Researcher: The target is a polymer-forming cytoskeletal protein from Comamonas thiooxydans, possibly just one domain of it. The binder is a nanobody, and both chains are numbered sequentially, with no antibody scheme.

Target sequence: MSLKLISRDLLTRPSTKLGRETEFQGEYKTTKKDAGIAVAGKVGANFILGEGSVFYLEASGEAQKCRVEAEIVVIAGHFAGHIVCRTLEILPSAKVEGEITYAEVCVQLGAKVEASHRMIG

Starting nanobody: QVQLQESGGGLVQAGGSLRLSCAASGNTVSDLTVGWYRQAPGKERELVASIYVIGLTYYADSVKGRFTISRDNAKNTVYLQMNSLKPEDTAVYYCAALDGSGDYDSPSLDDAYQYWGQGTQVTVSS

The predicted pose of the binder on its target:
């Protein structure tokens, strides 16, 4: 039996990218299967994605007052808000605050997590 | 404006079953996160089950394996199927919902629910 981490290829799959100079507020919602979004900029928005989806907050990304619902969530930047997902990975550069809800999680050494946890599944 | 209407409560013997319904109007139920809460006399309101927009579900430990939350998009309704009911399940049951438009700066998603029904009584006798 071996541990399986989220494939790094999944981090390049998102076709929607909010670049480093982007600031976005509002709501991003899609039911398209396997949708993905990568965020390198500053966001204060709710991201509600569908089945097979990926939300990736890059190391430069800052997400505050955000609600994220996605199948897979990977955090390398600073996230404050609410996450609901099946699979959560928190990378060494990450800072995560708020509430995180997941079926499975990996928190890598170096990550700073100040969040309440709820397990689903 | 989203409005929620619960139904299906009643009196049932221990070991029995009930199905609660939460009919939504003003928004498509598939665009809502919907939770069932319950409150017994003299107790604080507690989350029983949730269904998220992405279709994932949460259950409180006290109801896991006995209760099932589901949604029927054609009827714009969320259900709570309650099996193997126990006297301690006696409470007023409320459905609550949130959409993607709210401000989520509270410490818990449970505090972010925007729309609430009026409640339906469930009484489980021994």

Where is the site?

Modeller: Mostly on strands, where the target's charged R67, E69, E99 and R118 mix with the nonpolar I48 and V84. The nanobody meets it chiefly through CDR2 and CDR3. Every structure and binding effect here is computed, and none is measured.

Researcher: Each candidate is compared with the parent sequence, the best design so far. What does L109W in CDR3 do?

Modeller: It is predicted to be tolerated, with binding about unchanged. Leucine rests against target H82, and its backbone hydrogen-bonds to target E99. Tryptophan instead lies against target E99 and R118, while a few contacts shift elsewhere. The trade looks even, and the parent sequence keeps leucine.

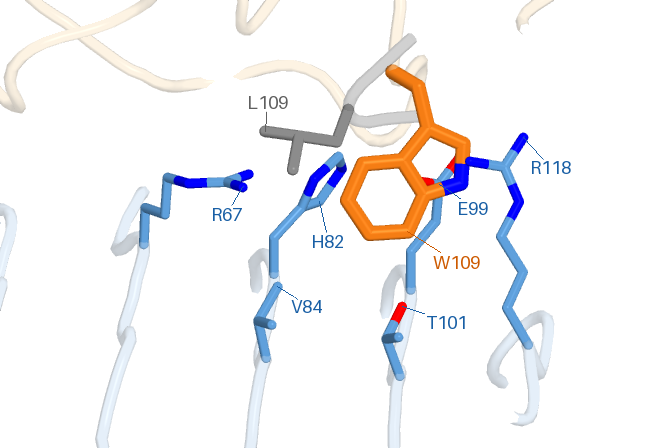
L109W is shown with the old side chain gray, the new one orange, and target residues including H82, E99 and R118 blue. Only one of the repeated predictions is pictured each time, with dashes for its possible hydrogen bonds; the discussion ignores those that don't recur across predictions.

Researcher: And T57F/Y104W?

Modeller: This candidate is predicted to bind more weakly. Position 57 in CDR2, formerly at the margin, gains a backbone hydrogen bond with target G121. In CDR3, tryptophan packs against target R67 and H82 but loses tyrosine's hydrogen bond to that arginine and its contact with target N46. Binder Y58 also leaves target I120. The missing hydroxyl may matter, though either edit could be responsible.

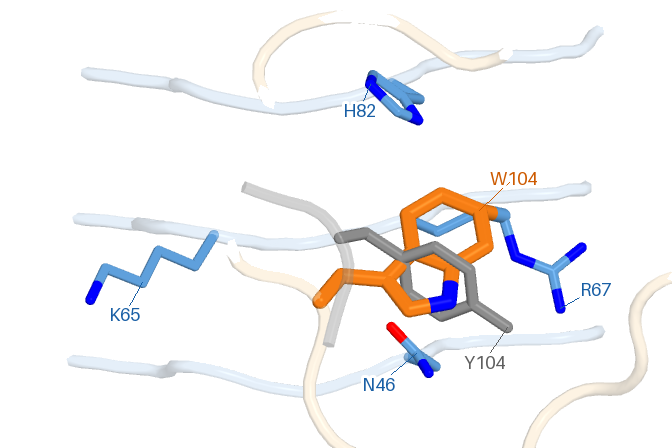
Y104W is shown with target N46, K65, R67 and H82.

Researcher: How does T33N/V53Y fare?

Modeller: It is predicted to be damaging. In the parent sequence, T33 in CDR1 hydrogen-bonds to target R67 and E69, while V53 in CDR2 touches target I48 and bonds through its backbone to target E69. The candidate cannot be placed reliably, so crowding by the larger ring is only a guess.

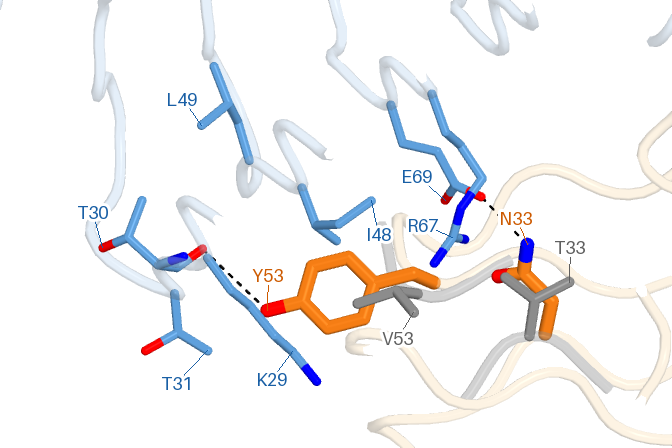
T33N/V53Y is shown with target I48, R67 and E69.

Researcher: What about Y52T/G100S?

Modeller: Predicted binding is far weaker. Y52 in CDR2 normally covers target E69 and V84, and the backbone of G100 in CDR3 hydrogen-bonds to target N46. No dependable pose emerges for the candidate. Losing the ring's surface or glycine's flexibility could each be costly.

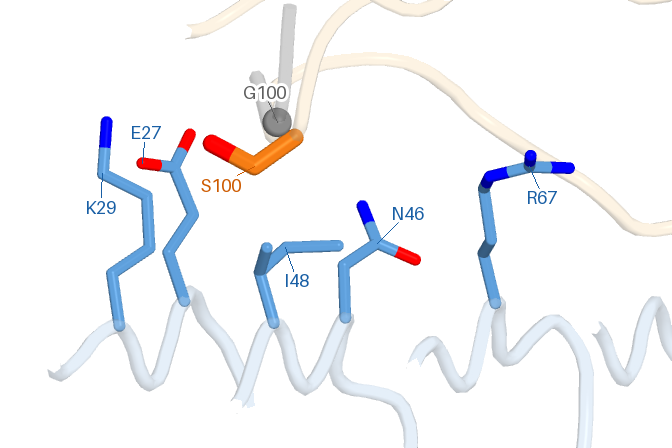
G100S is shown with target N46, I48 and R67.

Researcher: What does D110Y do?

Modeller: This CDR3 edit is predicted to be damaging. Aspartate forms a salt bridge with target R118, whereas tyrosine leans on target E99. Binder L109 picks up target G81 but loses its hydrogen bond to target E99, and binder D99 and Y104 lose theirs to target R67. The charge pair probably helps position the whole loop.

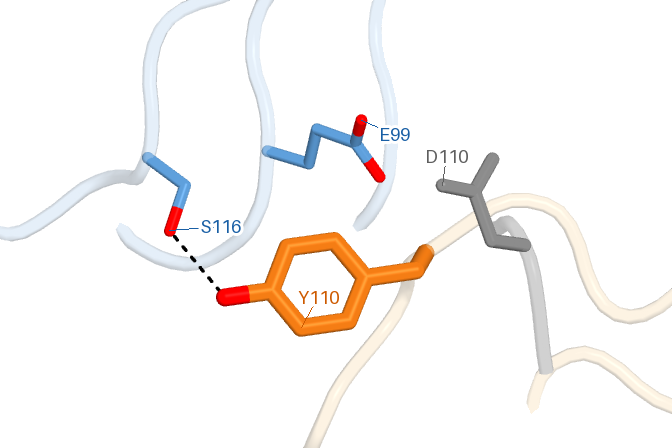
D110Y is shown with target E99 and S116, the old binder overlaid on the new pose.

Researcher: And Y58N/P107N?

Modeller: The pair is predicted to bind more weakly. Y58 in CDR2 spans target R118 and I120, but the shorter asparagine retains only the isoleucine. Position 107 in CDR3 hardly reaches the target either way, and binder Y52 shifts from target E69 to I120. The lost ring is a plausible cause, but so is the loss of proline's rigidity.

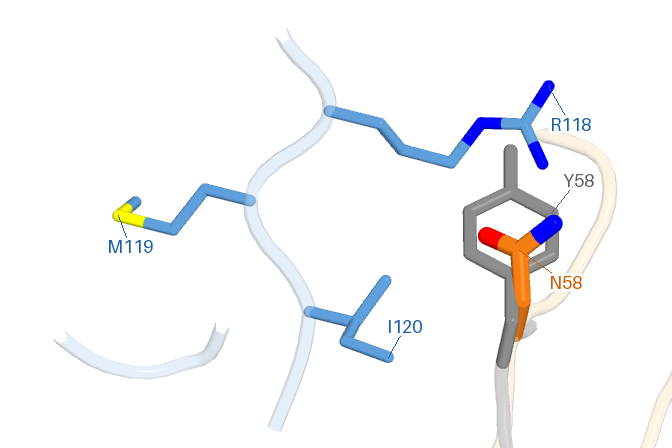
Y58N is shown with target R118, M119 and I120.

Researcher: What happens with Y52R/S101E?

Modeller: It is predicted to be severely damaging, and its placement is too uncertain to give contacts. S101 in CDR3 only grazes target N46 in the parent sequence, so suspicion falls on removing the Y52 ring from target E69 and V84. That echoes Y52T/G100S, though neither candidate isolates position 52.

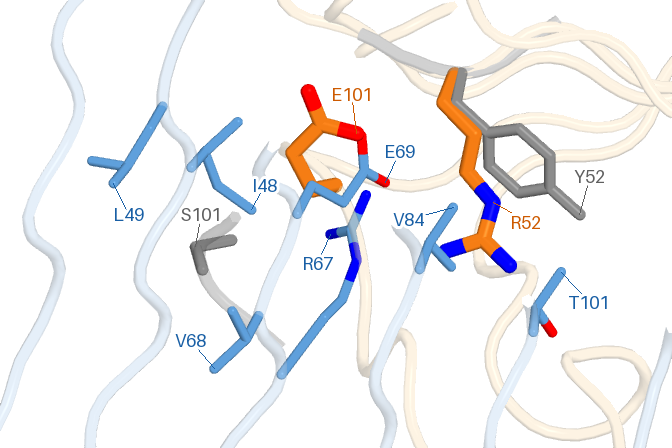
Y52R/S101E is overlaid on the earlier design's pose, with target R67, E69 and V84.

Researcher: How about T28D/V53I?

Modeller: This candidate is predicted to bind more tightly and becomes the parent sequence. Position 28 in CDR1 has no lasting target contact before or after. Isoleucine keeps valine's contacts with target I48 and E69. Nearby, binder I54 gains a backbone hydrogen bond to target E69, and binder Y52 trades packing on that glutamate for a hydrogen bond to target R118. A slightly larger branched side chain may seat CDR2 better, but the two edits are not separated.

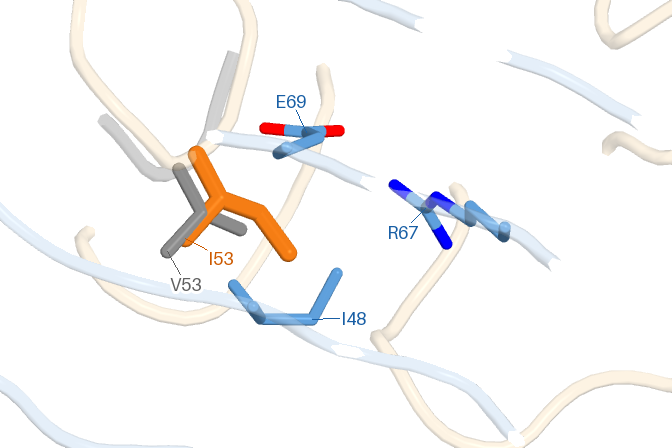
V53I is shown with target I48, R67 and E69.

Researcher: What does I53H/P107N do?

Modeller: It is predicted to bind far more weakly. Histidine keeps isoleucine's contacts and adds a hydrogen bond to the backbone of target L49, while position 107 stays peripheral. However, binder T33, Y52 and I54 lose hydrogen bonds to target R67, R118 and E69, respectively. One new bond apparently cannot repay that wider disturbance, whichever edit causes it.

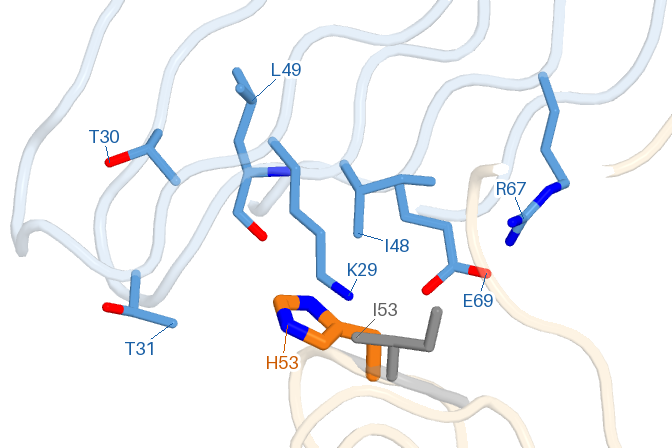
I53H is shown with target I48, L49 and E69.

Researcher: And G100Y/Y104D?

Modeller: The prediction is weaker binding. Y100 packs against and hydrogen-bonds to target R67, replacing glycine's backbone bond to target N46. D104 loses tyrosine's packing on that asparagine and finds no stable partner. Binder T33, L98 and D99 all lose contacts with target R67, suggesting that the new ring displaces the arginine's existing partners.

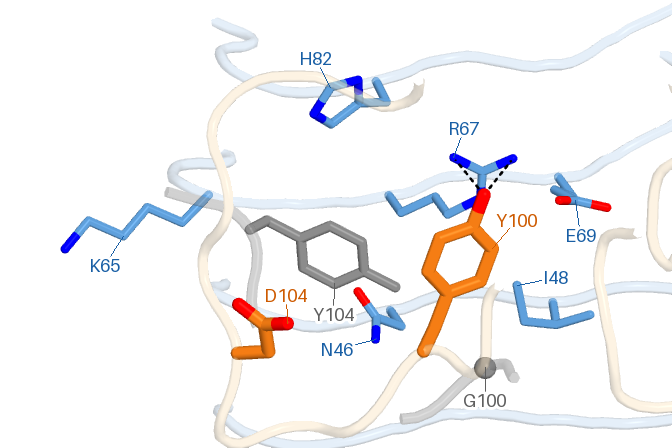
G100Y/Y104D is shown with target N46, K65 and R67.

Researcher: How does L56I/S101T compare?

Modeller: It is predicted to be damaging. L56 in CDR2 sits against target C85, R86 and I120, and isoleucine exchanges target R86 for V84. Position 101 remains marginal. Binder Y52 loses its contacts with target T101 and R118, and binder I54 leaves target G50. Branching closer to the backbone may nudge CDR2 out of place.

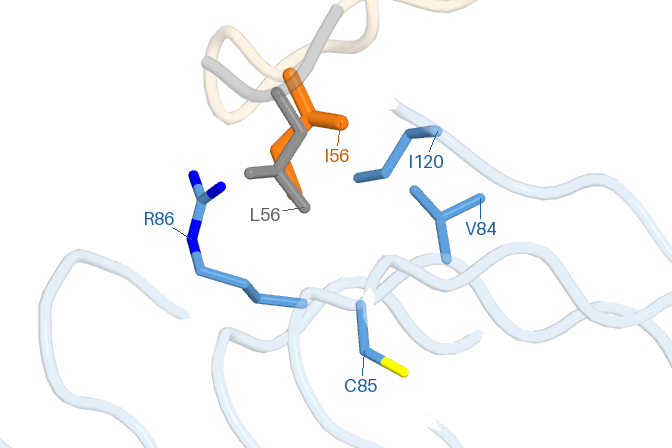
L56I is shown with target V84, C85, R86 and I120.

Researcher: What about Y52F/I53V?

Modeller: This candidate is predicted to bind more weakly. Phenylalanine packs against target E69 and V84 but loses target T101 and, having no hydroxyl, the hydrogen bond to target R118. Valine keeps isoleucine's contacts. Elsewhere, binder Y58 leaves target I120 and binder D105 meets target K65. The hydroxyl looks useful, although returning to valine may also cost something.

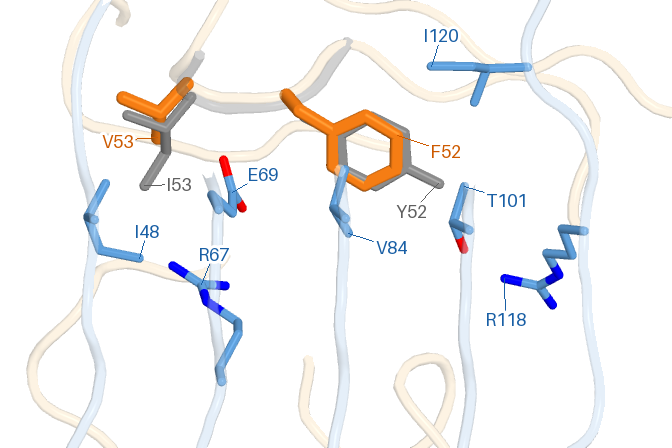
Y52F/I53V is shown with target I48, E69, V84 and R118.

Researcher: And D31Q/D99Y?

Modeller: Together they are predicted to be damaging. In CDR1, D31's salt bridge with target K29 becomes a neutral glutamine's hydrogen bond. In CDR3, position 99 loses its backbone bond to target R67 and merely brushes target K29, although binder G100 takes up a bond to that arginine. Removing two negative charges near these basic residues is plausibly unfavorable.

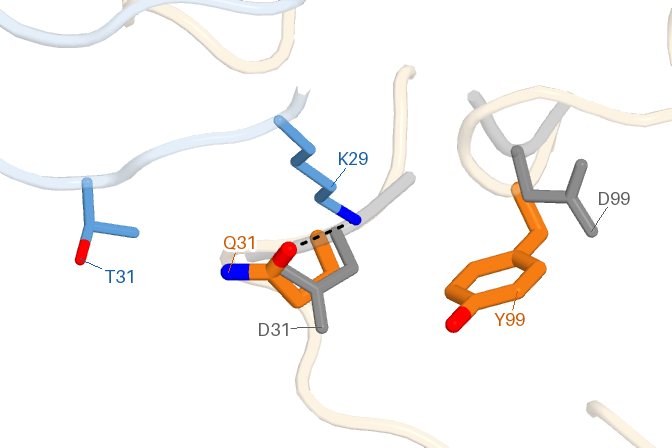
D31Q/D99Y is shown with target K29 and T31.

Researcher: What does T33Y do?

Modeller: It is predicted to be advantageous and is carried forward. Threonine's hydrogen bonds to target R67 and E69 give way to one from tyrosine to target R118. Binder Y52 regains packing on target E69, while binder L98 leaves target R67. This edit stands alone, so it earns the credit, perhaps because the longer side chain reaches a new partner and lets Y52 settle.

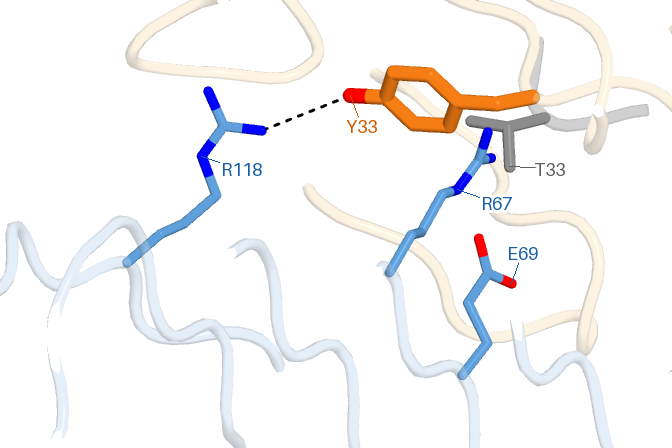
T33Y is shown with target R67, E69 and R118.

Researcher: How about D28S/D103S?

Modeller: The candidate is predicted to bind more tightly, and both edits join the parent sequence. Position 28 still has no steady partner, and position 103 in CDR3 goes from skimming target K65 to skimming target N46. The contacts do not explain the gain.

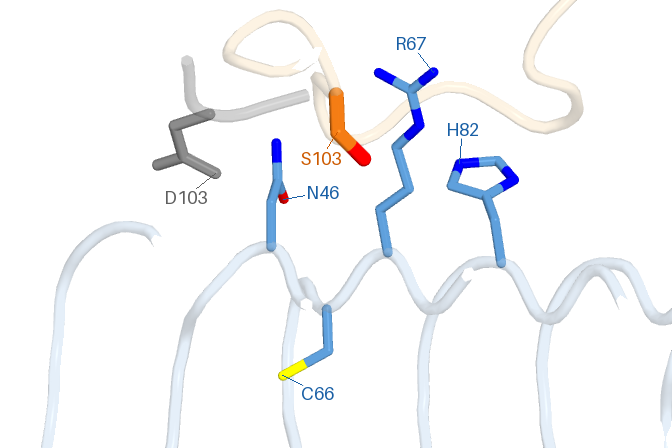
D103S is shown with target N46, R67 and H82, the old binder overlaid on the new pose.

Researcher: And Y58N by itself?

Modeller: It is predicted to bind far more weakly, so tyrosine stays. Asparagine still touches target R118 and I120, but binder I54 loses its packing on target L49 and G50. The broad ring may brace CDR2 in a way that a small polar side chain cannot.

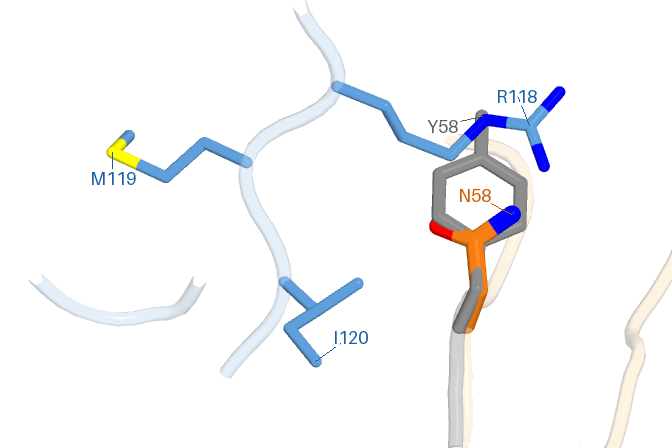
Y58N is shown beside target R118, M119 and I120.

Researcher: Which design is best overall?

Modeller: The one carrying T28S/T33Y/V53I/D103S, which is predicted to bind far more tightly than the starting nanobody, with a confidently modelled interface.

Its sequence: QVQLQESGGGLVQAGGSLRLSCAASGNSVSDLYVGWYRQAPGKERELVASIYIIGLTYYADSVKGRFTISRDNAKNTVYLQMNSLKPEDTAVYYCAALDGSGSYDSPSLDDAYQYWGQGTQVTVSS

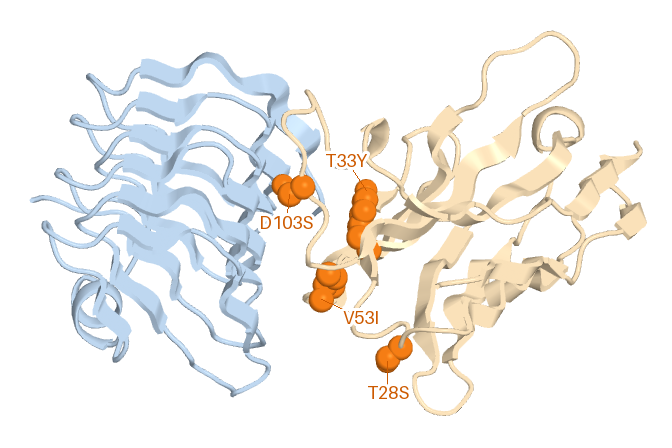
The whole final complex is shown with the target pale blue, the binder pale orange and side chains that differ from the start as orange spheres.

Researcher: What does this target want from a binder?

Modeller: The predictions favor a CDR2 with aliphatic side chains at 53, 54 and 56, against target I48, the L49 and G50 loop, and C85 and I120. They favor tyrosines at binder 52 and 58, both engaging target R118. Tyrosine is also preferred at binder 33, though its bond to that arginine is not among the final design's contacts.

Around this core, they favor aspartates at binder 31 and 110, paired with target K29 and R118, and a CDR3 whose backbone bonds to target N46, R67, H82 and E99. Binder 109 accepts leucine or tryptophan.

The clearest things to avoid are asparagine at binder 58 and trading the charge at 110 for a ring. Paired edits also argue, less directly, against replacing Y52, L56, G100 or Y104, or putting a ring at 53. A new contact is not enough on its own, since several candidates gain one, disturb others, and are predicted to bind more weakly.